The target is the WG containing repeat-containing protein from Pragia fontium.

Target sequence: MELTTLVNCAQRDEKGKLHFSPQLLKKADYSEGMTDIYMDKSAYYVKPDGRALEVIIFDNGPDGFAEGLVRSRVNGKIGYFNRRFEQVIPADYDFGWSFENGRALVCSGCQPQPDGEHTAMVGGLWGYIDKQGKPLAPFKPR

Starting binder: MRVYLRLVEDKDGRLYLFVTLVDDDGRVIDEEDYRLYRRPRDGRRRRKVIIVVEIDGELTVYAVEV

The two are predicted to dock like this:
């Protein structure tokens, strides 16, 4: 393991968004078209041009792309982004699962509740959306 | 304040990087583990992992080759 400390390579703007210096971006590994940058309990996918997408942490790592979409929290809500870092599904949900079989289970108005070592989402209205964000049926209480 | 970095490999070959913040009295203030991307198969290319640690509003960047 080789360690290098880099100074003045990351800054927060007035809205709290992270910006990475060109010096840092040149050191990253882009073998998969993007690199992972970790901070606190957050992860960022970063492209060589410096565009960054914060993704949720799932299973102790950055959320993986599932059926071409990844979950990101924007202003406290879950939305879905493609591999070009374009928002495909607006961040309107308090929680949402990864896509599987062309759909994802999401909720509005659900709240986190501790459940042993895990957190359960309780209450609110739940339903499946397709990969364009269209509900497959009216949302229902859970 | 000191930052410790520890690389751990589990039985399935997954790599985790633990980042531990320790105060001047030796007490652990915070510890995070990150699941890393797998090492390239050709063995000649090391994976670079970039970690940002914030202490009192100041950002420090660590570049780790594994």
């Amino acid at each position: 393991m080789e360690l290098t400390t880099l100074v003045n390579c990351a800054q927060r703007d007035e809205k709290g968004k992270l910006h990475f210096s060109p010096q840092l971006l040149k050191k990253a590994d882009y073998s998969e078209g993007m690199t992972d940058i970790y901070m606190d309990k957050s992860a960022y996918y970063v492209k060589p041009d410096g565009r960054a997408l914060e993704v949720i942490i799932f299973d102790n790592g950055p959320d993986g792309f599932a059926e071409g979409l990844v979950r990101s929290r924007v202003n406290g809500k879950i939305g879905y982004f493609n591999r070009r870092f374009e928002q495909v599904i607006p961040a309107d949900y308090d929680f949402g699962w990864s896509f599987e079989n062309g759909r994802a289970l999401v909720c509005s108005g659900c709240q986190p509740q501790p459940d042993g070592e895990h957190t359960a989402m309780v209450g609110g209205l739940w339903g499946y959306i397709d990969k364009q964000g269209k509900p497959l049926a009216p949302f229902k209480p859970r | 304040m000191r930052v410790y970095l520890r690389l751990v490999e589990d039985k399935d070959g997954r790599l985790y990087l633990f980042v531990t913040l320790v105060d001047d009295d030796g007490r652990v203030i915070d510890e995070e583990d990150y699941r890393l991307y797998r090492r390239p198969r050709d063995g000649r290319r090391r994976r670079k992992v970039i970690i940002v640690v914030e202490i009192d509003g100041e950002l420090t960047v660590y570049a780790v080759e594994v």

Every structure and outcome described here is computed, and none comes from a measurement.

## Variant 1: A63I

What does A63I do in the binder's fifth strand? It ranks higher and becomes the parent sequence. Isoleucine keeps alanine's backbone hydrogen bond with target T4 and also reaches target L24 and K27. Some packing is lost elsewhere, but covering more nonpolar surface here probably outweighs that.

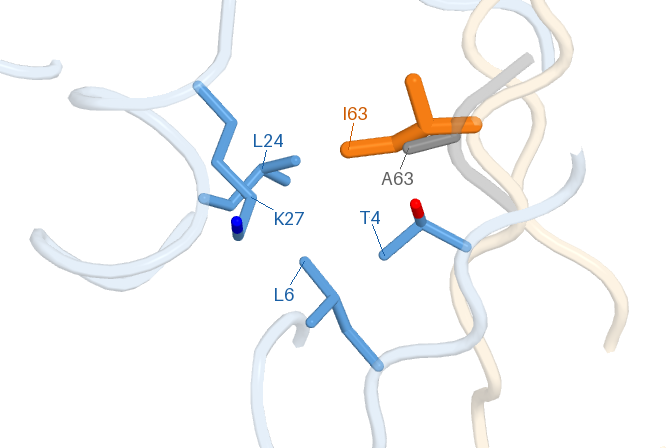
A63I beside target T4, L24 and K27, with the old side chain gray, the new one orange and target residues blue. In every panel, a dashed line is a polar contact in that particular model; the text goes by what most predictions agree on, which may be fewer bonds.

## Variant 2: E54I

How does E54I fare in strand 4? It ranks far lower and is dropped. Glutamate forms a salt bridge with target R12 and lies against target M39. Isoleucine cannot pair charges, but the variant yields no reliable model of the complex, so the cause is uncertain.

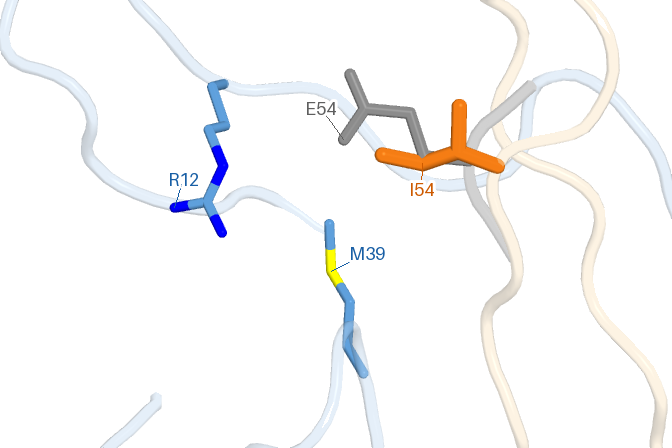
The E54I site with target R12 and M39.

## Variant 3: L5F, V61T, V64L

What follows from L5F in strand 1 with V61T and V64L in strand 5? The rank is essentially unchanged, and the parent sequence stays. F5 still touches target L3. T61 keeps the backbone bond with target L6 but loses target C9, while L64 adds target L3 to its contact with target M1. Small effects may cancel.

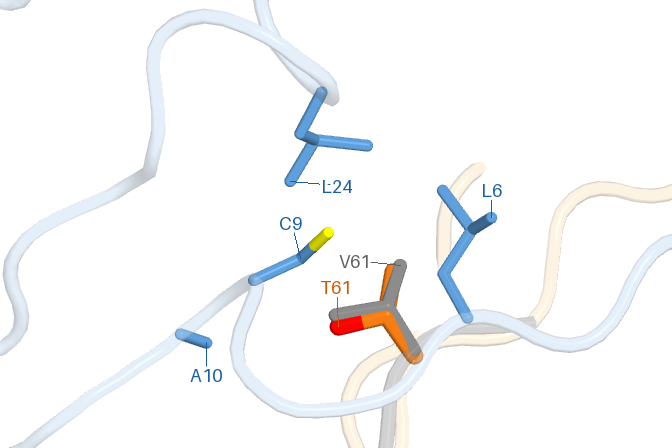
V61T among target L6, C9, A10 and L24.

## Variant 4: E32Y

Where does E32Y, in strand 3, place the design? It ranks higher and is kept. Glutamate pairs with target K41 but sits near the negative target D40. Tyrosine rests against D40 instead, probably relieving repulsion, while binder D30 takes over the salt bridge. Binder E54 loses its pairing with target R12, so that bridge appears dispensable.

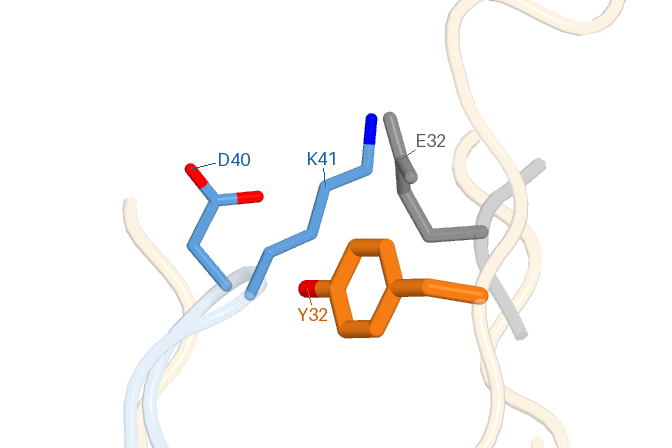
E32Y next to target D40 and K41.

## Variant 5: K48H

What is the effect of K48H in strand 4? It ranks about level with the parent sequence and is not adopted. Histidine still touches target D29 but gives up lysine's hydrogen bond to the backbone of target K27, suggesting that this bond contributes little.

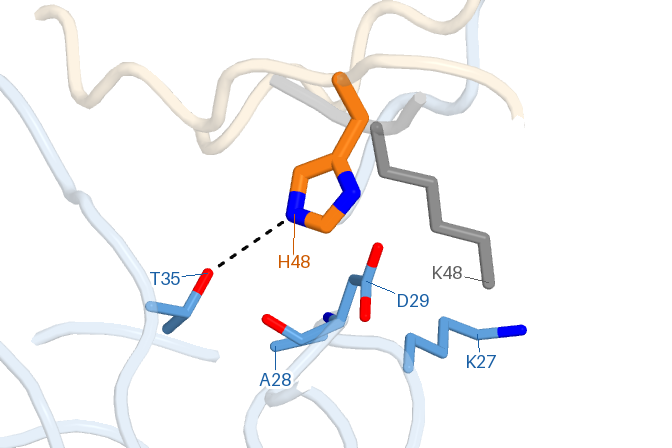
K48H near target K27, A28 and D29.

## Variant 6: L5Y, K48D, Y62L

How do L5Y, K48D and Y62L, in strands 1, 4 and 5, fare together? The calculation strongly disfavors them, and none is kept. Y5 retains target L3, D48 only grazes target K27, and L62 loses target T5. Placing an acid near target D29 and shrinking binder position 62 could both hurt, but their effects cannot be separated.

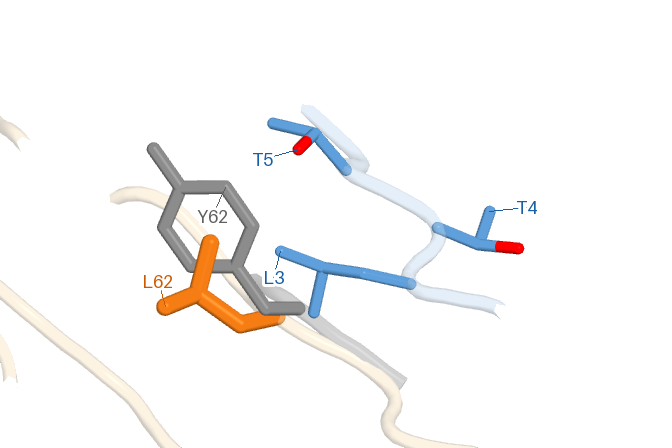
Y62L alongside target L3, T4 and T5.

## Variant 7: D33V

What happens with D33V in strand 3? It is favored and joins the parent sequence. Aspartate's hydrogen bond to target N60 gives way to packing against that residue, and binder Y16 and Y34 gain contacts with target N60 and I57, respectively. Valine suits strands and is cheaper to bury than a charge, which may explain the gain.

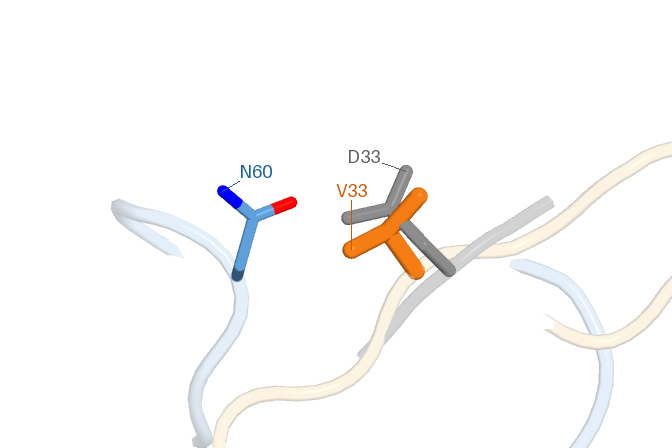
D33V beside target N60.

## Variant 8: V64N

How does the calculation treat V64N in strand 5? It ranks far lower, so valine stays. Both side chains touch target M1, but binder R46 and K48 lose their salt bridges with target E2 and D29. A polar amide is probably a poorer neighbor for methionine and less suited to a strand.

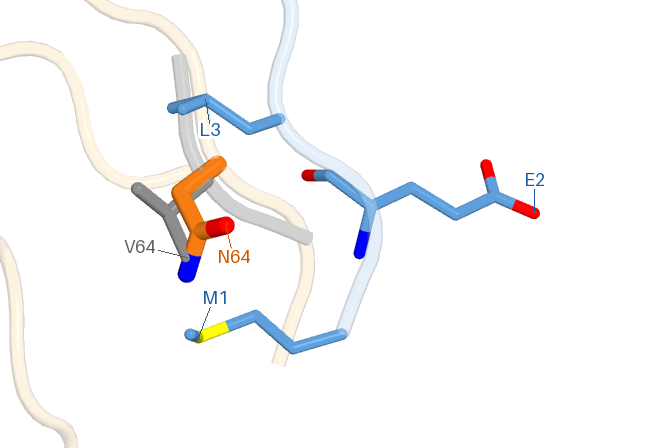
V64N with target M1, E2 and L3.

## Variant 9: L59Y

What comes of L59Y in strand 5? It ranks lower and is set aside. Tyrosine keeps leucine's contacts with target A10 and Q11, reaches target L18 and M39, and forms hydrogen bonds with target N8 and R12. These additions do not explain the decline. Contacts lost elsewhere, with target D29, I57 and N60, suggest that the ring may shift the binder.

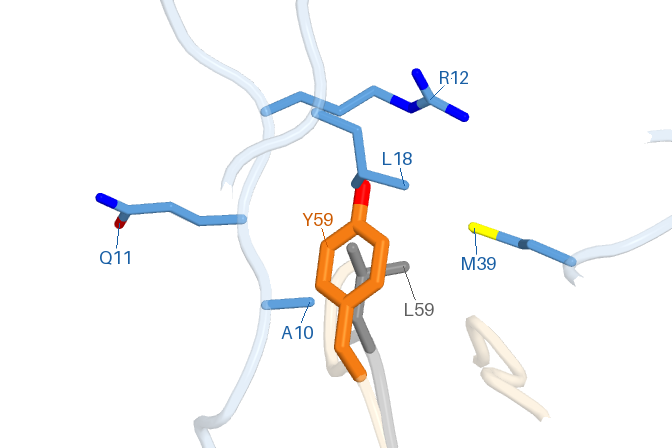
L59Y among target A10, Q11, R12, L18 and M39.

## Variant 10: Y34V, L59I, E65P

What if Y34V in strand 3 accompanies L59I and E65P in strand 5? The variant ranks far below the parent sequence and is discarded. V34 loses target I57 and the hydrogen bond to target D40, and I59 loses target Q11. Proline, lacking an amide hydrogen, forfeits the backbone bond with target E2. Any of these could contribute.

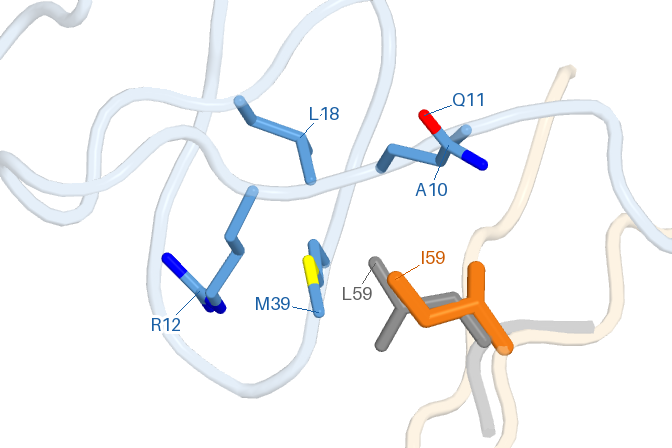
L59I near target A10, Q11 and R12.

## Variant 11: Y34A

How does Y34A fare alone in strand 3? It is strongly disfavored, and tyrosine stays. Alanine still touches target Y38 but neither reaches target I57 nor bonds to the backbone of target D40. The missing ring, the missing hydroxyl or both could be responsible.

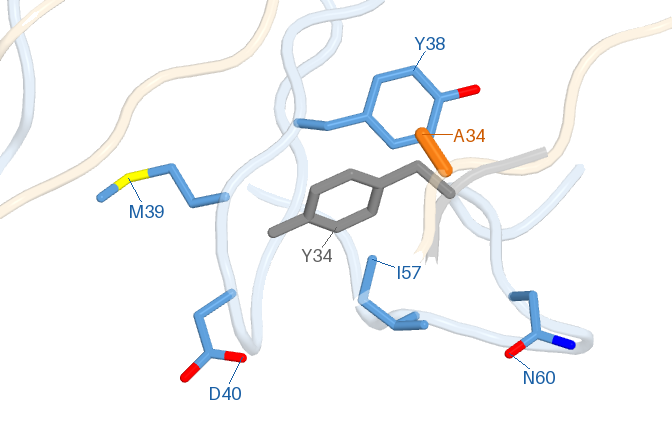
Y34A with target Y38, D40 and I57.

## Variant 12: Y34F

What about Y34F at the same position? It also ranks far lower and is dropped. Phenylalanine lacks only the hydroxyl, yet like alanine it keeps target Y38 while losing target D40 and I57. Tyrosine's hydrogen bond therefore seems important, perhaps partly because it positions the ring.

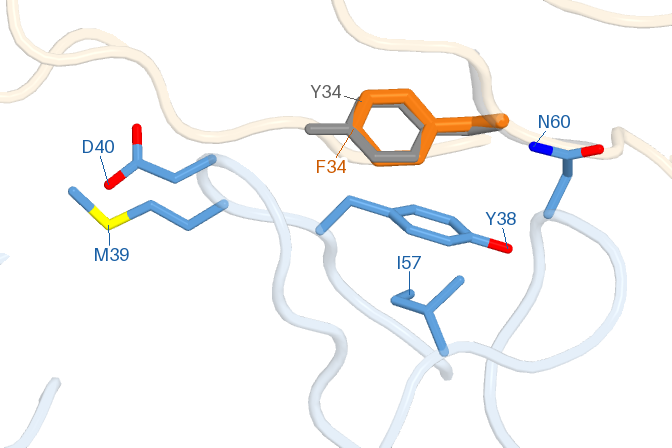
Y34F with target Y38, D40 and I57.

## Variant 13: L7F, Y37K, V64L

What results from L7F in strand 1, Y37K in a loop and V64L in strand 5? The variant ranks higher, and all three swaps enter the parent sequence. Where tyrosine only brushes target D36, K37 forms salt bridges with target E32 and D36. F7 keeps the contact with target M1, and L64 moves from target M1 to L3. The charge pairing is a plausible cause, though no swap is tested alone.

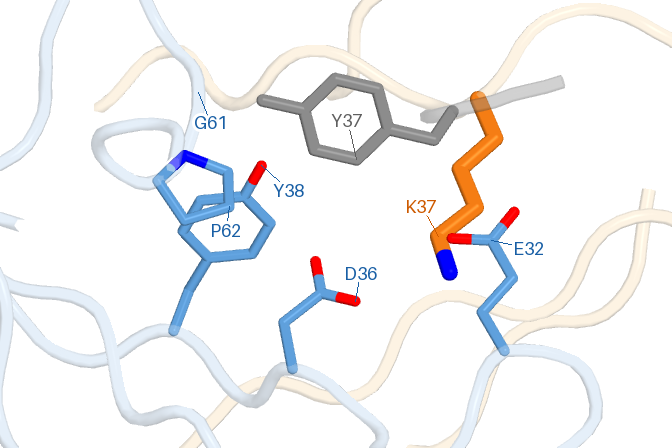
Y37K near target E32, D36 and Y38.

## Variant 14: R35Y

Where does R35Y, in strand 3, rank? It falls lower, so arginine remains. Tyrosine preserves the backbone bond and packing with target N60, but loses the salt bridge and hydrogen bond to target D59, along with contacts to target Y38 and G61. This acidic loop appears to prefer a flexible, positive partner.

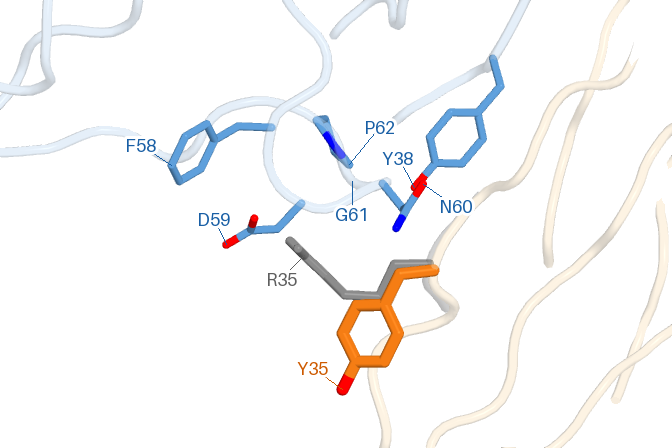
R35Y among target Y38, D59, N60 and G61.

## Variant 15: L5N, Y62L, I63Y

How does L5N in strand 1 combine with Y62L and I63Y in strand 5? The set is heavily disfavored and left behind. N5 touches target M1, while L62 loses tyrosine's packing with target L3 and T5. Y63 trades packing against target L24 for a hydrogen bond, and its backbone partner changes from target T4 to E2. The strand may have slipped, though no single swap can be blamed.

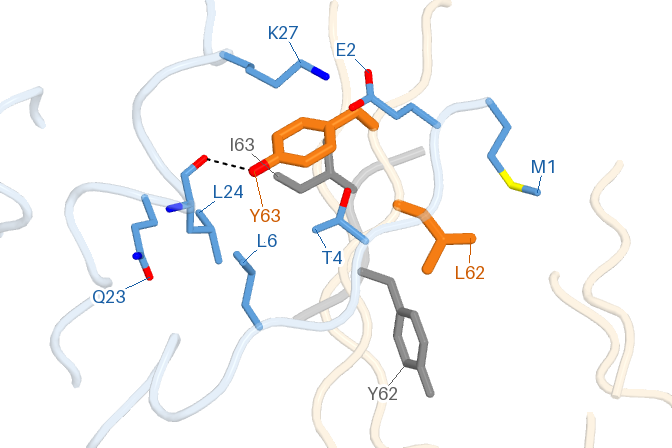
I63Y and Y62L with target E2, T4, L24 and K27.

## Variant 16: F7G, I51V, Y62I

What do F7G, I51V and Y62I do in strands 1, 4 and 5? They rank lower, leaving the parent sequence in place. G7 loses target M1, V51 scarcely reaches target Y38, and I62 keeps target L3 but not T5. Each side chain shrinks, so thinner packing is a likely explanation.

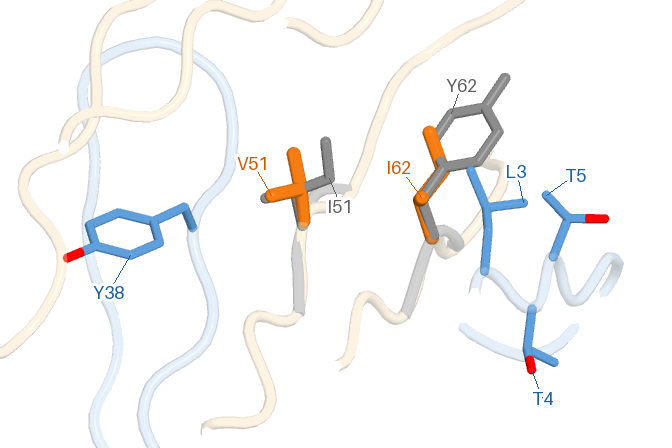
Y62I and I51V with target L3, T5 and Y38.

## What the predictions favor

The best design is variant 13, which carries L7F, E32Y, D33V, Y37K, A63I and V64L. It ranks far above the start, and its interface is predicted with confidence.

Final binder: MRVYLRFVEDKDGRLYLFVTLVDDDGRVIDEYVYRLKRRPRDGRRRRKVIIVVEIDGELTVYILEV

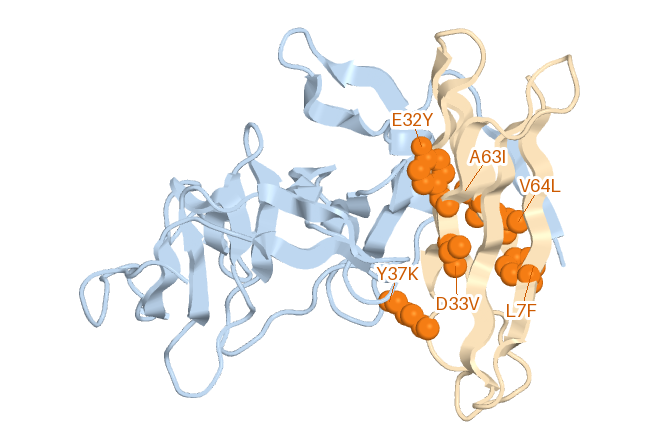
The final complex, with the target pale blue, the binder pale orange and side chains that differ from the start as orange spheres.

The predictions favor a binder whose strands pair with the target's backbone: binder I50 and V52 with target Y38, and binder V61, I63 and E65 with target L6, T4 and E2. Nonpolar side chains suit this region, notably isoleucine at binder position 63 and valine or leucine at 64. Binder Y62 seems worth keeping, although it is only ever replaced alongside other swaps.

On the binder's third strand, the calculation prefers uncharged packing residues at 32 and 33, tyrosine with its hydroxyl at 34, and arginine at 35 facing target D59. Lysine at binder position 37 plausibly complements target E32 and D36.

The binder swaps to avoid are those that replace Y34, put isoleucine at 54 or asparagine at 64, or bring tyrosine to 35 or 59. Position 59 shows that added local contacts need not improve predicted binding.